Student: The target is the ribosomal silencing factor RsfS from Piscirickettsiaceae.

Target sequence: MELNAAIELVTKTLDDGKARDIQVIDVTGLASFTDCMVVATGTSTTHVKALGGMVEQAFKDANDPCLGAESGPQPEWMLVDHGNIVIHVMTEQARAYYSLEKLWQVKDDAPKATVDSSNV

Starting minibinder: RRRRERERRFAQLRFMIDNGLIPELEPPVQPVFEDFRRSGSEVSAIRALSFFPDRELDALAEEARRR

Modelled complex:
């Protein structure tokens, strides 16, 4: 499946499943293990697992099944690996704790200029 | 090609674990590394890699070689 089609399938599936704050993070040029990460919030550990299962099933229905999907190290974080796209579904607490968006989005959200260092 | 890139990064991750080099860049990495060490699954490896841009992982691996 083409990457853009996979992103659309994943985001539609998560939205249909009532995931919150769906973010797509392009990591090409930053990481070699995947091209894209999608981060979304589930309202409970049960909802997080359900959302992960919906993503797995959506890929299966498209005859392009994911490579693997696991909860862990706690049930508050479901990871679905589809190779060129990796999906993270987390509770709000887990998402804030791990802060993957800050790690990978600093380049996208923070312009090249370091404004505070110019004040020194 | 994705598979070859992943195998290289999995090897770097395994090298860091074998040498007791769990970075303290963020507080949550220790449980993620432990999960990978216990299970050895590719998903657990991908979970651990999600905390390391390539340049960070390469820098940590270079630091480990110097020890």
């Amino acid at each position: 499946m083409e990457l853009n089609a996979a992103i659309e399938l994943v985001t539609k599936t998560l939205d249909d499943g009532k995931a919150r704050d769906i973010q797509v993070i392009d990591v090409t040029g930053l990481a070699s293990f995947t091209d894209c990460m999608v981060v979304a919030t589930g309202t409970s550990t049960t909802h997080v697992k359900a959302l992960g299962g919906m993503v797995e099933q959506a890929f299966k229905d498209a005859n392009d099944p994911c490579l693997g999907a696991e909860s862990g190290p706690q049930p508050e974080w479901m990871l679905v690996d589809h190779g060129n796209i990796v999906i993270h579904v987390m509770t709000e607490q887990a998402r804030a704790y791990y802060s993957l968006e800050k790690l990978w989005q600093v380049k996208d959200d923070a312009p090249k200029a370091t404004v505070d260092s110019s004040n020194v | 090609r994705r598979r070859r890139e992943r195998e290289r990064r999995f090897a770097q991750l395994r090298f860091m674990i074998d040498n007791g080099l769990i970075p303290e860049l963020e507080p949550p990495v220790q449980p993620v590394f432990e999960d990978f060490r216990r299970s050895g699954s590719e998903v657990s490896a991908i979970r651990a890699l999600s905390f390391f841009p390539d340049r960070e992982l390469d820098a940590l691996a270079e630091e480990a070689r110097r020890r």

All structures and binding outcomes here are computed predictions, not measurements.

The first mutant combines Phe52Leu and Leu57Val. The binder's loop residue Phe52 only grazes target Leu103 and Trp104, and Leu57 in helix 4 makes no lasting contact. Does the pair help or harm predicted binding?

Tutor: Neither, really, so the starting design remains the incumbent, our best so far. Leu52 just brushes target Trp104, and Val57 stays out of contact. Both positions seem too peripheral for these hydrophobic swaps to matter.

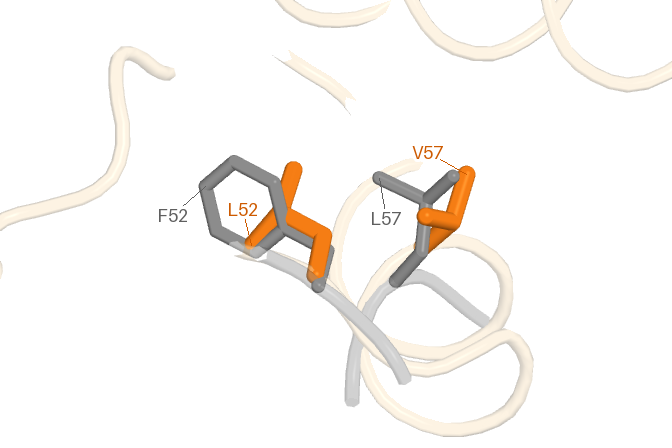
Phe52Leu and Leu57Val, with old side chains gray and new ones orange; target residues, blue in close-ups, are too distant to appear. Here and below, any dashes link polar atoms that lie close in one sampled model; a bond that most other predictions lack is treated as absent in the text.

Student: Arg6 in helix 1 forms a salt bridge with target Asp81 and lies against target Phe33 and Gly83, hydrogen bonding to both backbones. Is predicted binding enhanced by Arg6Ile?

Tutor: No, diminished. Ile6 keeps only the contact with target Phe33, and binder Arg9 loses its hydrogen bond to target Ser32. The site probably needs arginine's reach and charged tip, which isoleucine lacks.

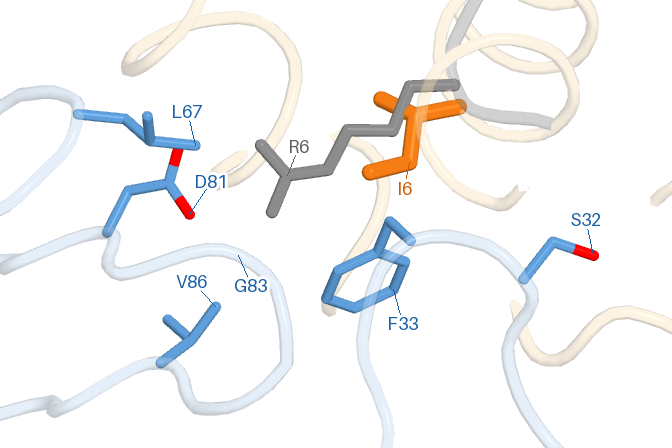
Arg6Ile, with target Phe33, Asp81 and Gly83.

Student: Leu49 in helix 3 rests on target Phe33. Tell me if Leu49Pro compromises modelled binding.

Tutor: Yes, severely, and no reliable bound arrangement emerges. Proline cannot donate a backbone hydrogen bond, so it likely distorts the helix that supplies much of the interface.

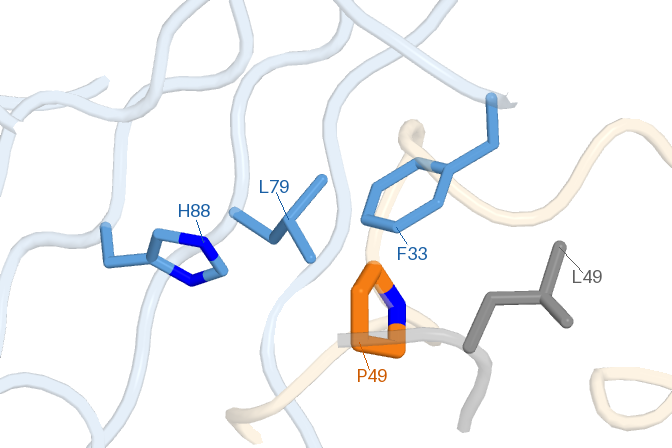
Leu49Pro laid onto the incumbent's pose, with target Phe33, Leu79 and His88.

Student: Next are Arg2Tyr and Ser50Ile. Arg2 in helix 1 pairs with target Asp35, hydrogen bonds to target Ser32 and Asn84, and touches target Phe33 and Thr34. Ser50 in helix 3 touches target Leu100, and its backbone bonds to target Trp104. True or false: this mutant is predicted to bind more weakly.

Tutor: True, it is expected to be weaker. Tyr2 merely leans on target Gly83 and Asn84. Ile50 keeps the serine's contacts and adds target Phe33, Trp77 and His88. Losing arginine's polar network may outweigh that extra packing, though the two effects cannot be separated.

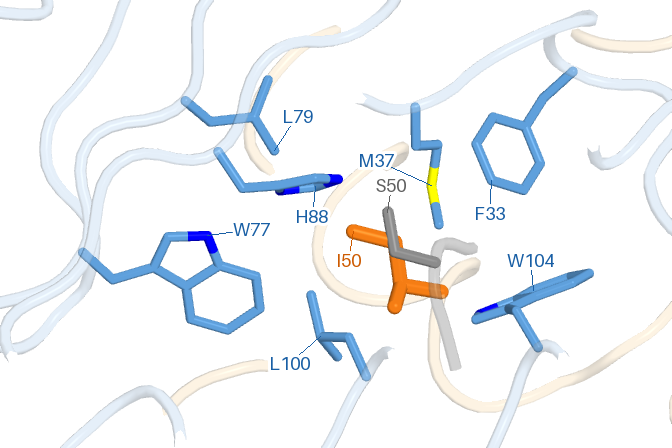
Ser50Ile, with target Phe33, Trp77, His88, Leu100 and Trp104.

Student: Glu5 in helix 1 touches target Ser32, while Ile46 in helix 3 nestles against target Phe33, Leu79 and Val86. With Glu5Asp and Ile46Glu, does the modelled binder hold on as well as before?

Tutor: No, it is predicted to hold on less well. Asp5 still touches target Ser32. Glu46 keeps target Phe33 but leaves the other two and sits near target Asp81, while binder Arg6 loses its hydrogen bonds to the target backbone. The likelier culprit is Glu46, an acid placed on a hydrophobic patch beside another acid.

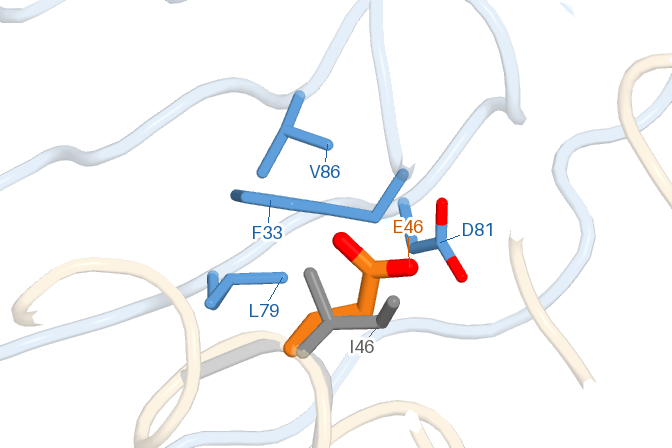
Ile46Glu, with target Phe33, Leu79, Asp81 and Val86.

Student: Asp54 in helix 4 lies along target Leu30, Ala31 and Ser32. It bonds backbone to backbone with that leucine and hydrogen bonds to the serine's backbone and side chain. Does Asp54Trp help or harm?

Tutor: It harms predicted binding. Trp54 retains the bond to target Leu30 and adds one to the backbone of target Gly29, but loses the alanine and serine contacts. This target loop appears to prefer a compact hydrogen bond acceptor to a bulky ring.

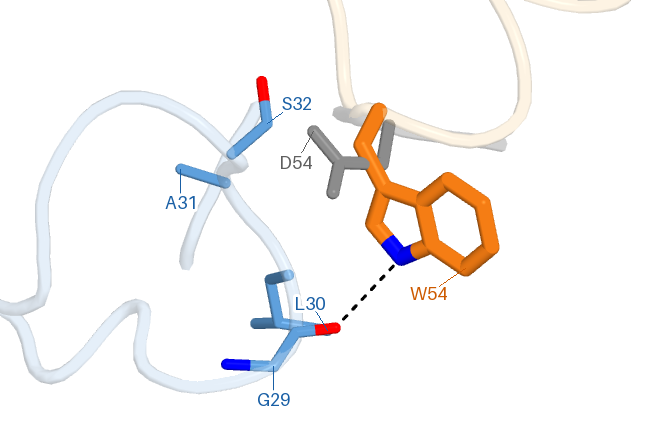
Asp54Trp, with target Gly29, Leu30, Ala31 and Ser32.

Student: Ser41, in a binder loop, hydrogen bonds to target Glu70, and Leu49 sits against target Phe33. Do Ser41Tyr and Leu49Asp together enhance binding in the prediction?

Tutor: No, predicted binding is greatly diminished, and the binder cannot be placed with confidence. A charge against target Phe33 is plausibly costly, and aspartate suits helices poorly, but the tyrosine may contribute too.

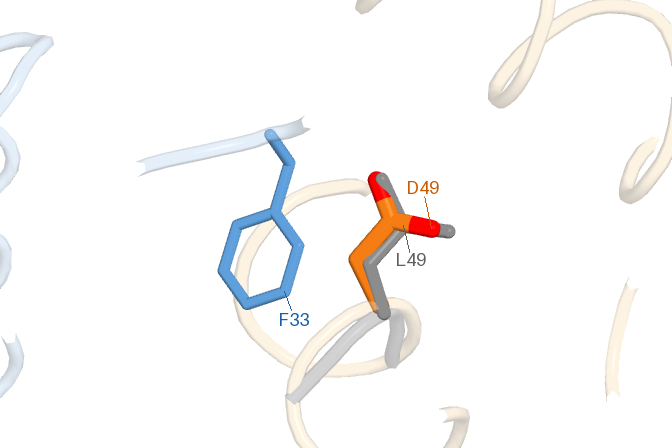
Leu49Asp, with target Phe33.

Student: Asn19 in helix 1 and the binder's own Phe33 in helix 2 have no consistent target contact. Do Asn19Gly and Phe33Met compromise binding?

Tutor: They don't; they strengthen predicted binding, and this mutant becomes the incumbent. Neither new residue engages the target, and binder Arg47 loses its contact with target Gly72, so the contacts don't explain the gain.

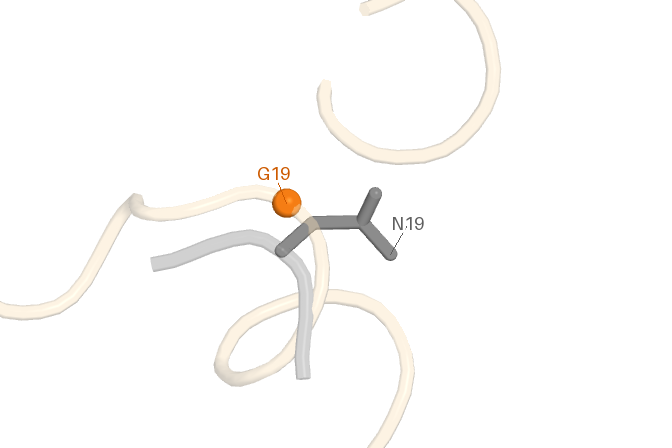
Asn19Gly, with no target residue near enough to draw.

Student: Arg47 in helix 3 hydrogen bonds to the backbones of target Glu70 and Trp77 and lies across target Trp77 and Leu79. Binder Phe52 grazes target Trp104. True or false: Arg47Thr with Phe52Ile makes a weaker binder.

Tutor: True, computed binding weakens. Thr47 keeps the packing but neither hydrogen bond, and Ile52 remains marginal. Binder Ser50 gains a bond to target His88, apparently too little compensation. Threonine is probably too short to reach the target backbone, although its effect isn't isolated.

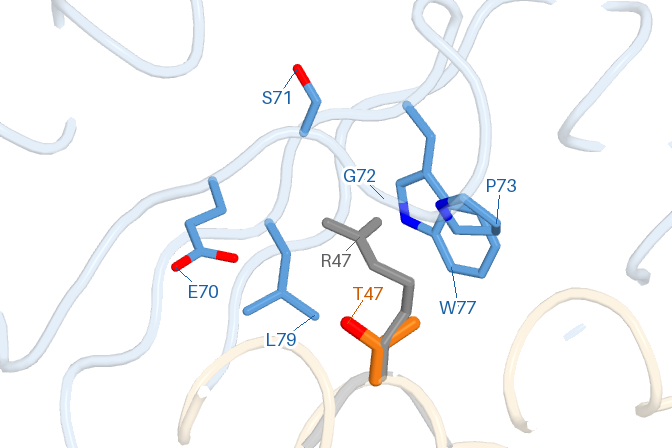
Arg47Thr, with target Glu70, Gly72, Trp77 and Leu79.

Student: Binder Glu5 touches target Ser32, and Val43 in helix 3 covers target Gly68, Glu70 and Leu79. Does a mutant with Glu5Tyr and Val43Ala still hold on as well?

Tutor: Yes, about as well in the prediction, so the incumbent stays. Tyr5 still meets target Ser32, Ala43 reaches only target Glu70, and binder Ser41 loses its bond to that glutamate. These lost contacts seem dispensable, unless the two mutations offset each other.

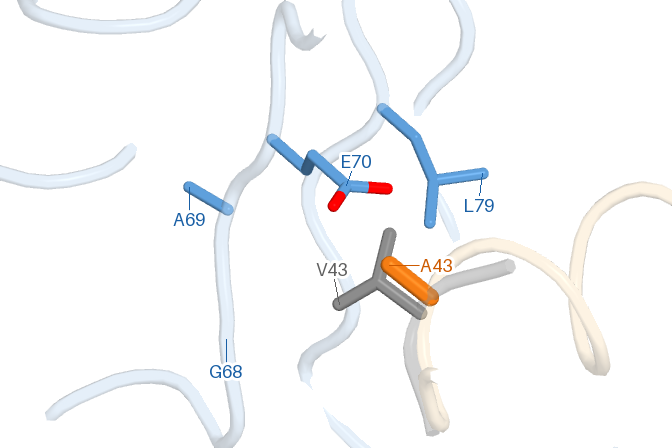
Val43Ala, with target Gly68, Ala69, Glu70 and Leu79.

Student: Val43Glu and Asp54Leu change the binder residues facing target Gly68, Glu70 and Leu79 and the target's Leu30 to Ser32 loop, respectively. Tell me plainly whether they help or harm.

Tutor: They harm predicted binding badly, leaving no trustworthy complex to inspect. Leucine cannot make aspartate's side-chain hydrogen bonds, and Glu43 might be repelled by target Glu70. Either or both could be responsible.

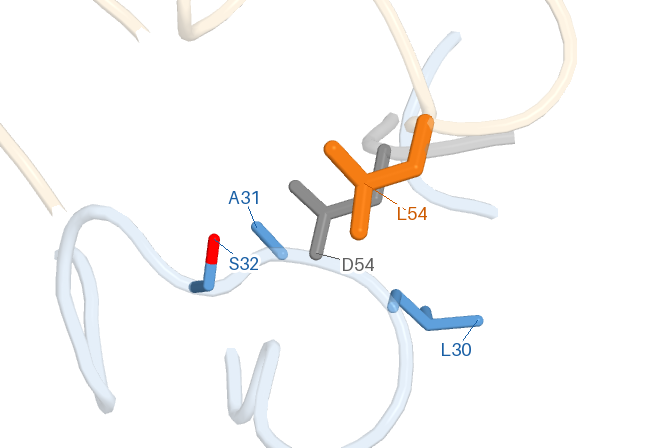
Asp54Leu laid onto the incumbent's pose, with target Leu30, Ala31 and Ser32.

Student: Phe15 in helix 1 has no persistent contact with the target. Is binding enhanced by Phe15Leu?

Tutor: Yes, predicted binding is enhanced, and the mutation joins the incumbent. Leu15 is also away from the interface, so contacts offer no explanation. An effect on the binder's own fold is one possibility.

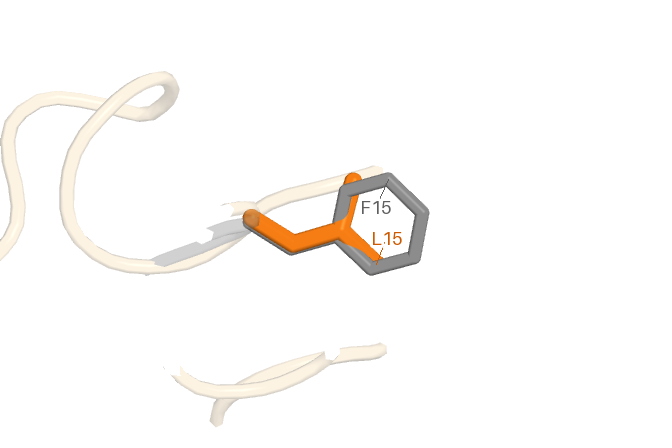
Phe15Leu, with no target residue close enough to show.

Student: Arg1, at the binder's tip, makes no regular target contact, while Glu5 now both touches and hydrogen bonds to target Ser32. Tell me if Arg1Ser with Glu5His compromises binding.

Tutor: It doesn't; modelled binding is much stronger, making this the incumbent. Ser1 stays free, and His5 rests on target Ser32 without the hydrogen bond. Binder Arg2 gains packing against target Asn84, while binder Ser50 loses touch with target Leu100. The start of helix 1 may settle better, but these small shifts hardly explain so large a gain, and neither mutation can take sole credit.

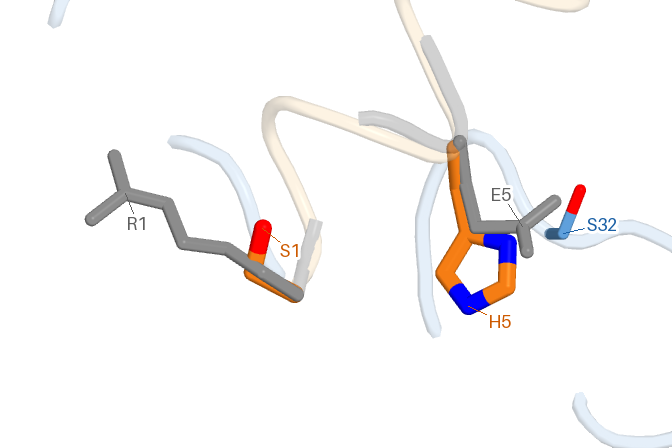
Glu5His and Arg1Ser, with target Ser32.

Student: Val32 in the binder's helix 2 touches target Tyr98. True or false: Val32Ile weakens binding.

Tutor: False; predicted binding barely shifts, and the valine stays. Ile32 reaches target Trp77 as well as Tyr98, so there seems to be room for another carbon but little reward for it.

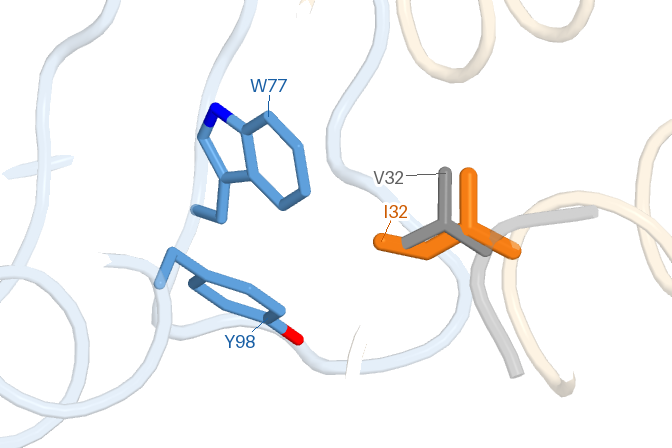
Val32Ile, with target Trp77 and Tyr98.

Student: In the incumbent, Val43 lies over target Gly68, Ala69, Glu70 and Leu79. Does the Val43Leu mutant hold on as well as before?

Tutor: Yes, it is expected to hold about as well, and the incumbent is unchanged. Leu43 covers the same residues, though binder Ser41 again loses its bond to target Glu70. Together with the alanine mutant, this suggests that the position accepts nonpolar side chains of several sizes.

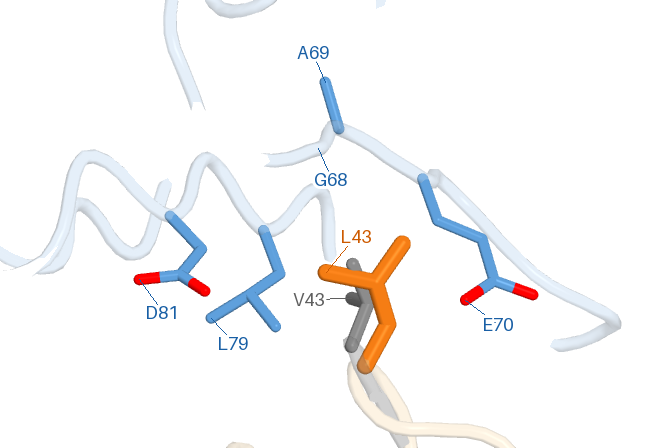
Val43Leu, with target Gly68, Ala69, Glu70 and Leu79.

Student: Binder Arg2 has its salt bridge to target Asp35 and hydrogen bonds to target Ser32 and Asn84, and binder Leu49 touches target Phe33. Do Arg2Gly and Leu49Val help or harm?

Tutor: They harm predicted binding. Gly2 only skims target Ser32, whereas Val49 still touches target Phe33. Elsewhere, binder Glu42 ends up near the like charge of target Asp81. The lost arginine network is the likeliest cause, although both replacements also favor helices less.

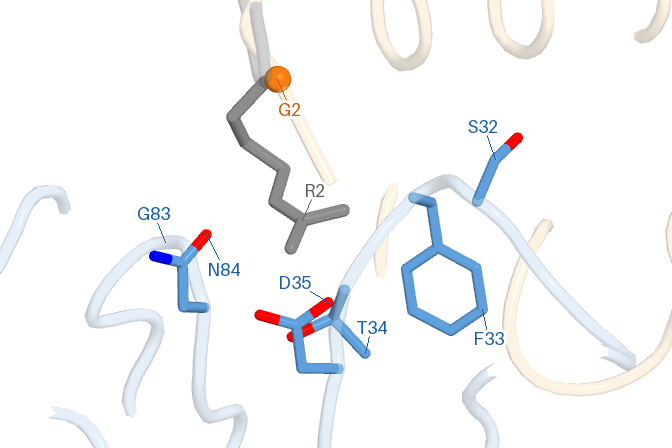
Arg2Gly, with target Ser32, Phe33, Thr34, Asp35 and Asn84.

Student: Which design is best overall?

Tutor: The one carrying Arg1Ser, Glu5His, Phe15Leu, Asn19Gly and Phe33Met. It is predicted to bind far better than the start, with a confidently modelled interface.

Its sequence: SRRRHRERRFAQLRLMIDGGLIPELEPPVQPVMEDFRRSGSEVSAIRALSFFPDRELDALAEEARRR

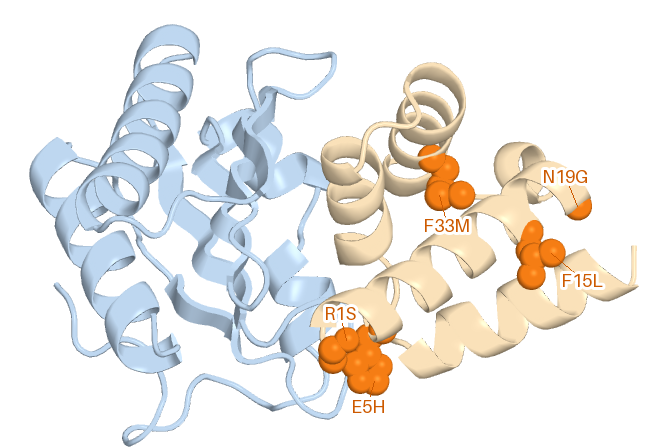
The final complex, with the target pale blue, the binder pale orange and side chains that differ from the start as orange spheres.

Student: What does this target want from a binder?

Tutor: The predictions favor a hydrophobic center surrounded by polar anchors. In helix 3, Ile46 and Leu49 cover target Phe33, with Ile46 also reaching target Leu79 and Val86. Binder Phe51, never varied here, meets target Trp77, Tyr98, Leu100 and Leu103.

Around them, the favored anchors are long, positive Arg2 and Arg6 for target Asp35 and Asp81, Arg47 for the backbones of target Glu70 and Trp77, and compact Asp54 for target Ser32. Single mutations support Arg6 and Asp54, while the evidence for Arg2, Ile46 and Arg47 comes from pairs.

The predictions argue against stripping those anchors, putting proline in helix 3 and, less certainly, placing acids at binder positions 43, 46 or 49. They tolerate modest nonpolar swaps at binder positions 32, 43, 52 and 57. They also favor exploring beyond the main contacts, since the predicted gains all involve residues at the edge of the interface or away from it.